# Designing a nanobody against a chitinase

The target is a chitinase from flowering plants (Mesangiospermae).

Target sequence: MFSNYNYNQAGQALKLDLINDPDRVATDAVVSFKTAIWFWMTPQANKPSSHDVIIGRWTPSDADRSAGRVSGYGVITNIINGGVECGQGQNDKVASRIGFFSRYCDIFGIGYGNNLDCYGQRPFA

Starting nanobody, numbered sequentially: QVQLQESGGGLVEAGGSLRLSCLGSGLLASYFYGGWFRQAPGKEREFVASIHKKPDNTNYADSVKGRFTISRDNAKNTVYLQMSSLKPEDTAVYYCAGHSIFRGSVWGQGTQVTVSS

The two are predicted to dock like this:
Amino acid sequence: MFSNYNYNQAGQALKLDLINDPDRVATDAVVSFKTAIWFWMTPQANKPSSHDVIIGRWTPSDADRSAGRVSGYGVITNIINGGVECGQGQNDKVASRIGFFSRYCDIFGIGYGNNLDCYGQRPFA
Amino acid sequence: QVQLQESGGGLVEAGGSLRLSCLGSGLLASYFYGGWFRQAPGKEREFVASIHKKPDNTNYADSVKGRFTISRDNAKNTVYLQMSSLKPEDTAVYYCAGHSIFRGSVWGQGTQVTVSS
Repeated sequence: MFSNYNYNQAGQALKLDLINDPDRVATDAVVSFKTAIWFWMTPQANKPSSHDVIIGRWTPSDADRSAGRVSGYGVITNIINGGVECGQGQNDKVASRIGFFSRYCDIFGIGYGNNLDCYGQRPFA
Repeated sequence: QVQLQESGGGLVEAGGSLRLSCLGSGLLASYFYGGWFRQAPGKEREFVASIHKKPDNTNYADSVKGRFTISRDNAKNTVYLQMSSLKPEDTAVYYCAGHSIFRGSVWGQGTQVTVSS
């Protein structure tokens, strides 16, 4: 779910007014894809970009380690939607994400890595 | 319909061991991700351990690392939780859960583990 802050930042990067026309993210296919890529590539507040995590450029801080946040697919789920999906133990969305991730890893012939869920991670602040 | 049944709970003294079993169908599906969760009286359900269909991919809550081991036997459609060095704070109802992409989460009925001091 995008906040007004994220809509404004995405709009600035895409040269669009997404604060006043946010429905374009859902209804315009090009805007939708560009916004998703922007979100994947852009660090937000106190969390890394998903890109930096998946390519191994992110090193957890002491605060991250204390919160159980470690490199792996699980912390990417935490970046994307951790306040809803992480740290509460049980969540169908977390498992579904792992299922699709695993399928695409199998198709590409690559390993899954470690730390696939965020069940024991506290959300980013 | 996927059904999960826990067994192996009981009363055990602190420092002891138990092995929980979760028997089910569908746990061997290629997208299956599953685990053990527990709920102590007056507390919310919490994560214990998780396992992927490729069983070398496991994860554990910090409170159980080094004491509990999750594993699976695909031929028996069973997921296990080997618990050792049990503490009174491990007292809870233990639930197994599995996930199918097409059917969502499936939960067992729970098995009581009671650790006396």

All structures and binding outcomes here are computed, not measured.

## Design 1: Y31R/N57L/H99K/I101V

Q: Binder Tyr31 has no steady contact. Asn57 touches target Leu116, His99 meets target Asp92, Ala95 and Ser96, and Ile101 lies against target Gly99 and Phe100. How does swapping all four fare?

A: Predicted binding is weaker, so the start remains the working design. No reliable pose emerges, and no single swap can be blamed.

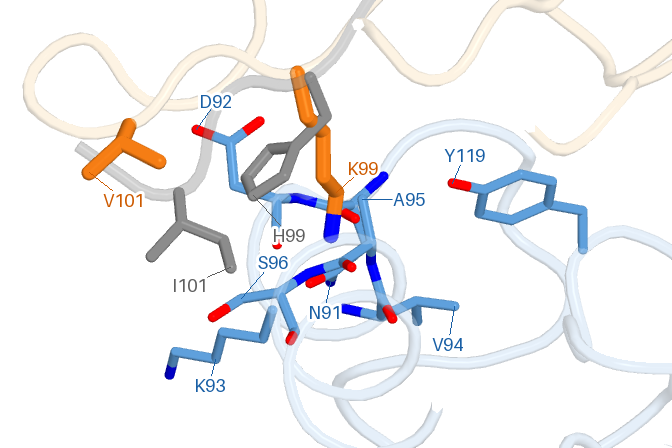
I101V and H99K overlaid on the earlier pose near target Asp92, Ala95 and Ser96, with old side chains gray, new ones orange and target residues blue. The close-ups each come from a single predicted structure, whose polar contacts are dashed; some don't hold up in repeat predictions, and the text doesn't count them.

## Design 2: N57A/G104K

Q: In CDR2, Asn57 rests on target Leu116; in CDR3, Gly104 grazes target Asp92. What do alanine and lysine do?

A: This scores above the start and becomes the working design. Binder Ala57 touches target Tyr112 and Leu116, while Lys104 still only grazes Asp92. Binder Lys54 gains a salt bridge to target Asp106, Thr58 a backbone hydrogen bond to target Asn114, and His52 packing against target Ser102, although Tyr33 loses target Tyr119. Alanine's small size may let CDR2 settle closer, but neither swap is tested alone.

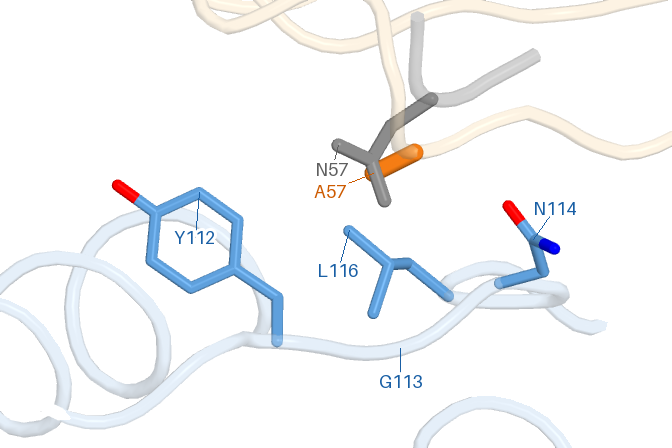
N57A beside target Tyr112, Asn114 and Leu116.

## Design 3: P55G

Q: Pro55 in CDR2 makes no lasting target contact. Does glycine there matter?

A: Predicted binding is stronger, and the swap is kept. Gly55 has no steady contact either, but binder Phe32 gains target Ala95. Removing proline's backbone constraint may let the loop fit better.

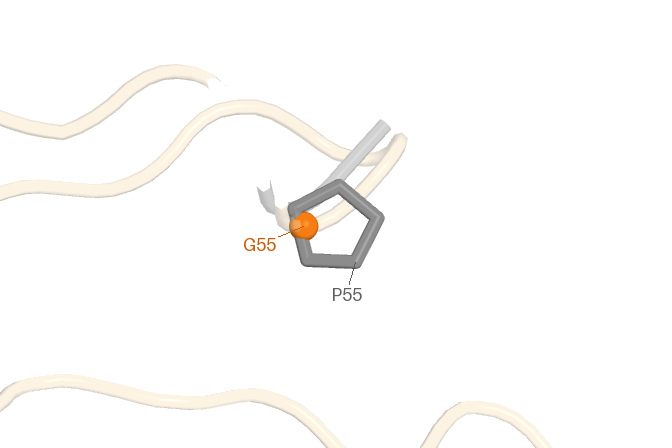
P55G, with no target residue close enough to draw.

## Design 4: S50H/H52T/N59Q/H99M

Q: Binder Ser50 and Asn59 hydrogen-bond to target Asp117. His52 bonds to target Ser102 and touches Tyr112 and Leu116, while binder His99 meets target Ala95. What follows from replacing them?

A: The result scores far below the working design. It has no dependable pose, perhaps because several hydrogen bonds are disturbed together.

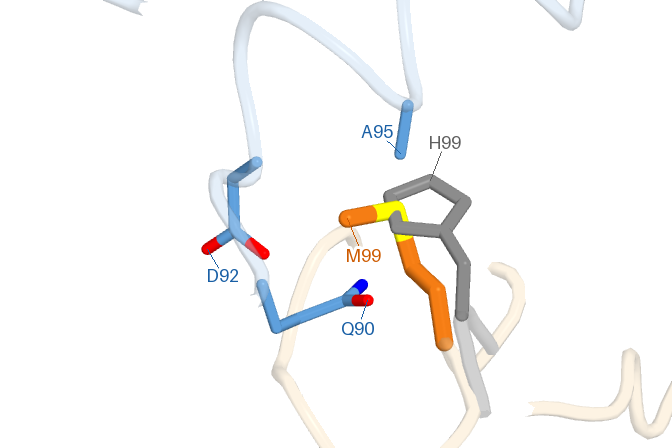
H99M overlaid on the earlier pose near target Gln90, Asp92 and Ala95.

## Design 5: G34M/H52F/R103E/S105T

Q: Binder Gly34 and Arg103 lack steady contacts, while His52 and Ser105 hydrogen-bond to target Ser102 and Asp92, respectively. How does this combination do?

A: Predicted binding is much weaker. The nanobody cannot be placed confidently. Phenylalanine keeps a ring but cannot make histidine's hydrogen bond, one possible cause among several.

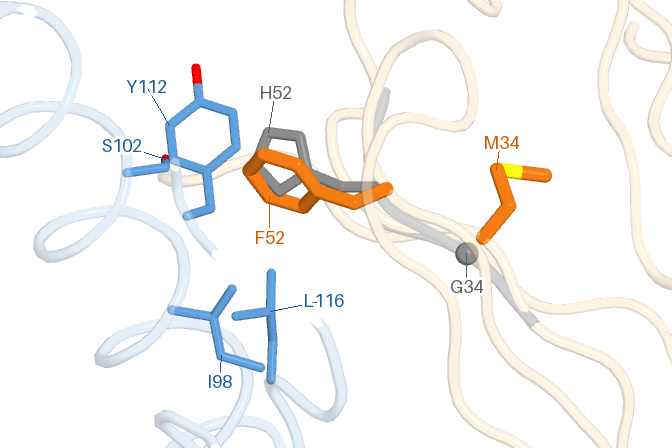
H52F and G34M with target Ile98, Ser102, Tyr112 and Leu116.

## Design 6: A57Q

Q: Binder Ala57 sits against target Tyr112 and Leu116. What happens with glutamine?

A: This swap alone scores far below the working design. No trustworthy pose remains, suggesting that a long polar side chain fits poorly against this largely nonpolar patch.

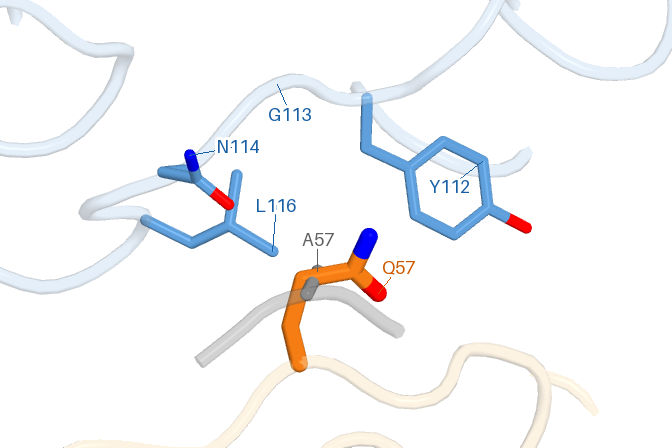
A57Q beside target Tyr112, Asn114 and Leu116.

## Design 7: S50L/R103H/K104R/S105L

Q: Binder Ser50 and Ser105 hydrogen-bond to target Asp117 and Asp92, respectively. In CDR3, Lys104 brushes that same Asp92, and Arg103 has no steady partner. Where does swapping them lead?

A: To much weaker predicted binding. The pose is uncertain, but leucines cannot replace the hydroxyl bonds to those aspartates, which plausibly contributes.

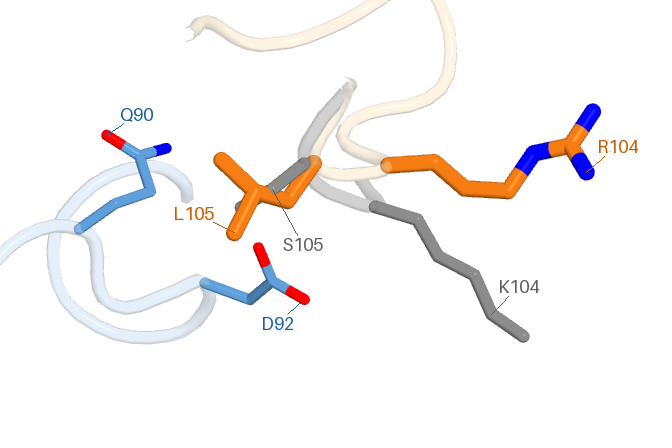
S105L and K104R overlaid on the earlier pose near target Gln90 and Asp92.

## Design 8: T58M

Q: Thr58 in CDR2 makes backbone hydrogen bonds with target Asn114 and Asn115. Does a methionine side chain change anything?

A: The design scores far below the working one. Both bonds survive, and binder His99 gains target Asp92. However, binder Phe32 and Phe47 lose target Ala95 and Gly120, and binder Asn59 loses its bond to target Asp117's backbone. Threonine may help hold the neighboring binder surface in shape.

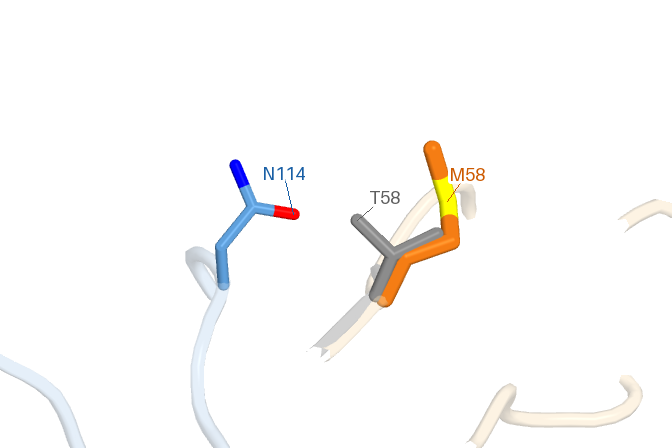
T58M beside target Asn114.

## Design 9: D56G/S100A

Q: Binder Asp56 only skims target Asn114, and Ser100 in CDR3 has no steady contact. What does trimming both do?

A: Predicted binding is about the same, and the working design stays. Gly56 still skims Asn114, and Ala100 gains no partner. Binder Phe32 and Ala57 lose target Ala95 and Tyr112, apparently at little cost.

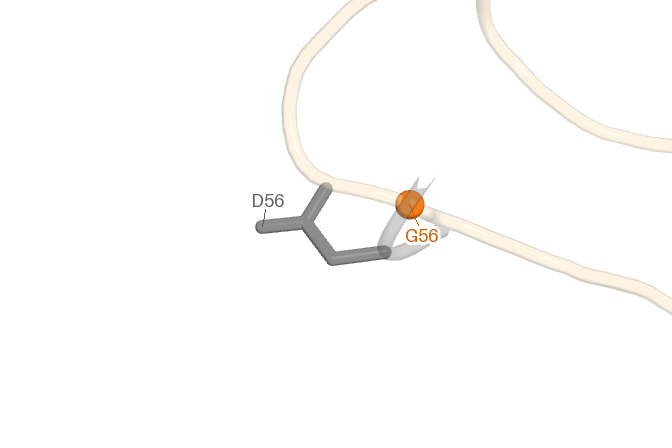
D56G, with no target residue near enough to show.

## Design 10: F32Y/H52R/A57S/R103Y

Q: Phe32 in CDR1 covers target Ala95, Ile98 and Gly99. Binder His52 and Ala57 share target Tyr112 and Leu116, while binder Arg103 lacks a steady contact. How do these swaps score?

A: Far below the working design. No convincing pose is found. Added hydroxyls and a long charged arginine may suit these nonpolar contacts poorly, though their effects cannot be separated.

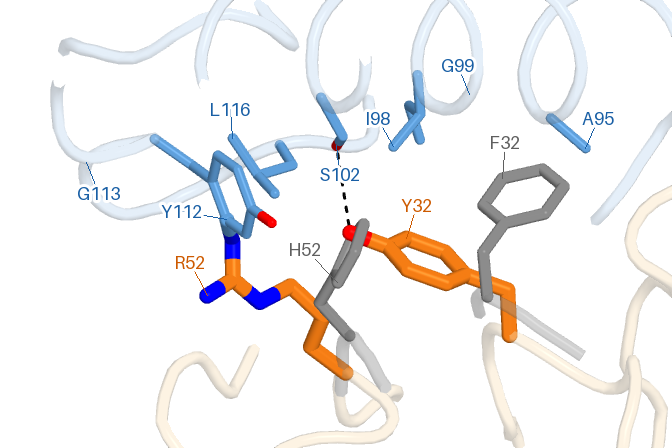
H52R and F32Y with target Ala95, Ile98, Ser102, Tyr112 and Leu116.

## Design 11: Y33L/H52M/K104R/S105L

Q: Tyr33 in CDR1 touches target Ile98, Leu116 and Tyr119 and hydrogen-bonds to Asp117. Binder His52 bonds to target Ser102, and Ser105 to target Asp92, which binder Lys104 grazes. What is the effect of changing all four?

A: Predicted binding becomes far weaker. Placement is unreliable, possibly because three hydrogen-bonding side chains turn nonpolar.

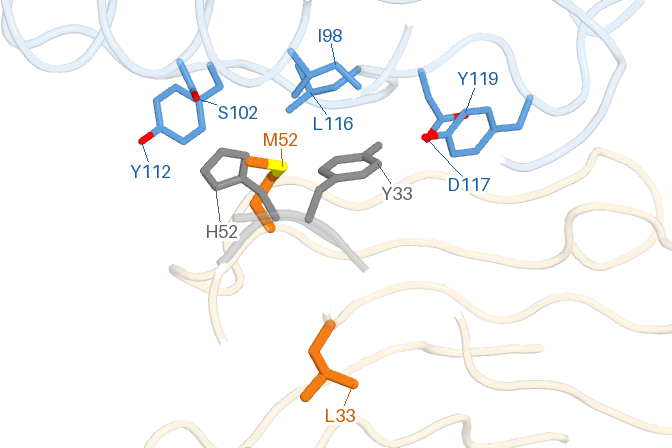
H52M and Y33L overlaid on the earlier pose near target Ser102, Leu116, Asp117 and Tyr119.

## Design 12: T58N/S105T

Q: Binder Thr58 makes backbone bonds with target Asn114 and Asn115; Ser105 touches target Gln90 and bonds to Asp92. What if both stay polar but change shape?

A: The pair scores far below the working design. Yet Asn58 keeps its bonds, Thr105 bonds to both Gln90 and Asp92, and binder Phe102 gains target Phe100. Binder Phe47 loses target Gly120, as with T58M, hinting at position 58, but the contacts do not explain so large a drop.

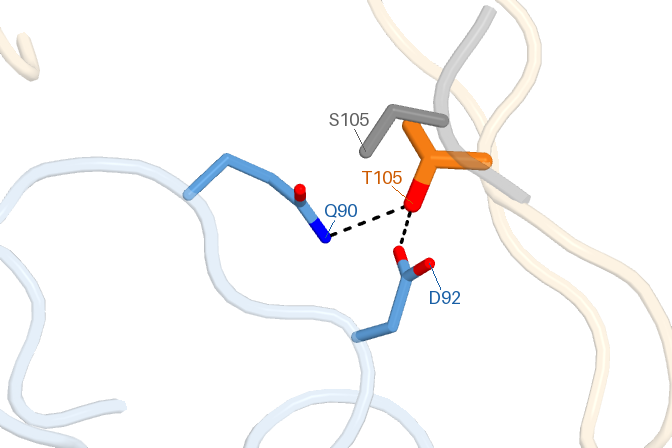
S105T beside target Gln90 and Asp92.

## Design 13: A29S/S50T/I101F/S105T

Q: Binder Ala29 and Ile101 have no steady contacts in the working design. Ser50 bonds to target Asp117, and Ser105 to target Asp92 while touching Gln90. How does this set fare?

A: Predicted binding is stronger, and all four swaps join the working design. Thr50 keeps the Asp117 bond and adds packing against target Tyr119. Phe101 lies on target Gly99 and Phe100, Thr105 bonds to target Gln90 and Asp92, and Ser29 finds no steady partner.

Threonine adds a methyl while keeping the hydroxyl, and a phenyl ring may suit the helix surface that glycine leaves exposed. No swap earns sole credit, but the presence of S105T here further implicates T58N in design 12.

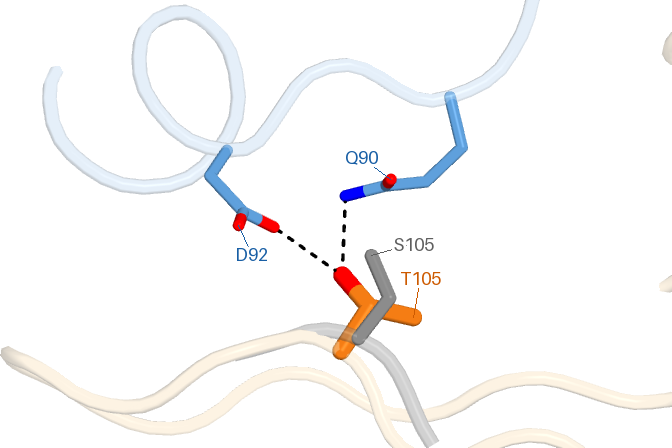
S105T with target Gln90 and Asp92.

## Design 14: T50S/H52L

Q: Binder Thr50 engages target Asp117 and Tyr119; His52 meets target Ser102, Tyr112 and Leu116. What do serine and leucine bring?

A: Much weaker predicted binding. No reliable pose appears. Because earlier working designs carry Ser50, losing histidine's ring and hydrogen bond is the likelier cause.

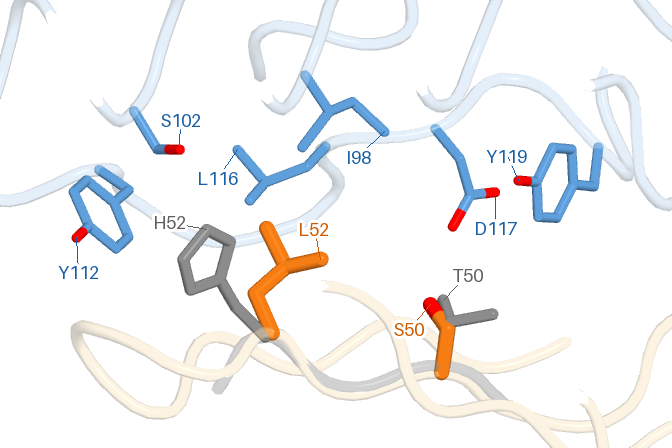
H52L and T50S overlaid on the earlier pose near target Ser102, Tyr112, Asp117 and Tyr119.

## Design 15: T50S/H52M

Q: Binder Thr50, bonded to target Asp117, again becomes serine. What if His52, bonded to target Ser102, becomes methionine?

A: This also scores far below the working design. The pose is again uncertain, suggesting that even a flexible nonpolar chain cannot stand in for histidine.

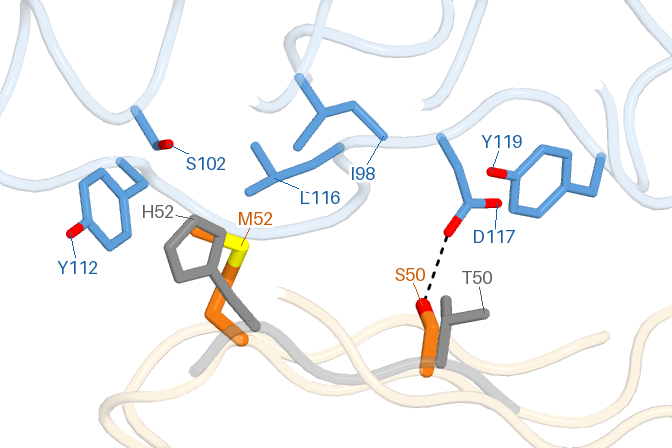
H52M and T50S with target Ser102, Tyr112, Asp117 and Tyr119.

## Design 16: A57P/F101L

Q: Binder Ala57 touches target Tyr112 and Leu116, and Phe101 covers target Gly99 and Phe100. How do proline and leucine compare?

A: Predicted binding is far weaker. With no confident placement, the cause is unclear: proline may distort CDR2, leucine may cover the helix less well, or both.

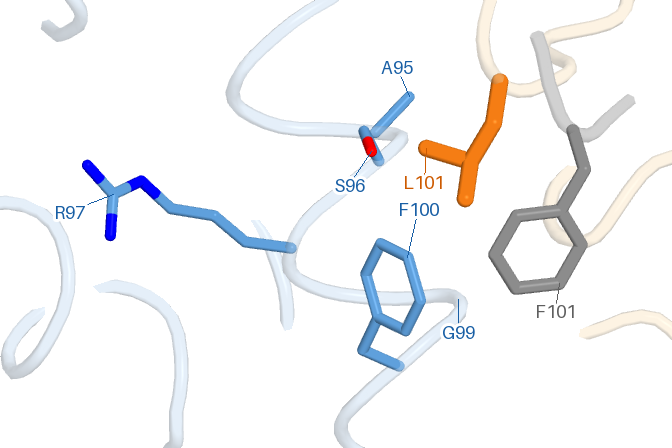
F101L overlaid on the earlier pose near target Gly99 and Phe100.

## The resulting nanobody

Design 13 is the best overall and scores far above the start, with a moderately confident predicted interface. It carries A29S/S50T/P55G/N57A/I101F/G104K/S105T.

Final sequence: QVQLQESGGGLVEAGGSLRLSCLGSGLLSSYFYGGWFRQAPGKEREFVATIHKKGDATNYADSVKGRFTISRDNAKNTVYLQMSSLKPEDTAVYYCAGHSFFRKTVWGQGTQVTVSS

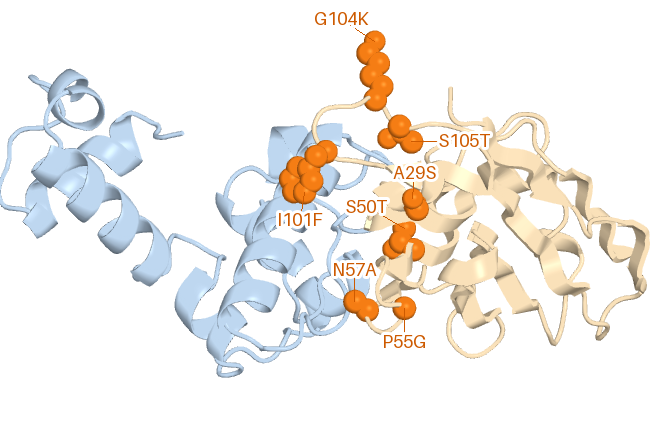
The final complex, with the target pale blue, the binder pale orange and side chains that differ from the start as orange spheres.

## What this target wants from a binder

The predictions favor hydrogen bonds surrounded by aromatic packing. Binder Tyr33, Thr50 and Asn59 bond to target Asp117, His52 to target Ser102, and Thr105 to target Gln90 and Asp92. Binder Lys54 supplies a positive charge for target Asp106. Binder Phe32 and Phe101 cover the target helix around Gly99, while framework Phe37, Phe47 and Trp107 together cover target Gln90 and Tyr119.

In CDR2, they favor histidine at 52, flexible glycine at 55, small alanine at 57 and threonine at 58. The clearest things to avoid are Gln57 and Met58, each of which greatly weakens predicted binding alone. Replacing His52, or putting leucine at 50 or 105, is also disfavored, though that evidence comes only from combined swaps.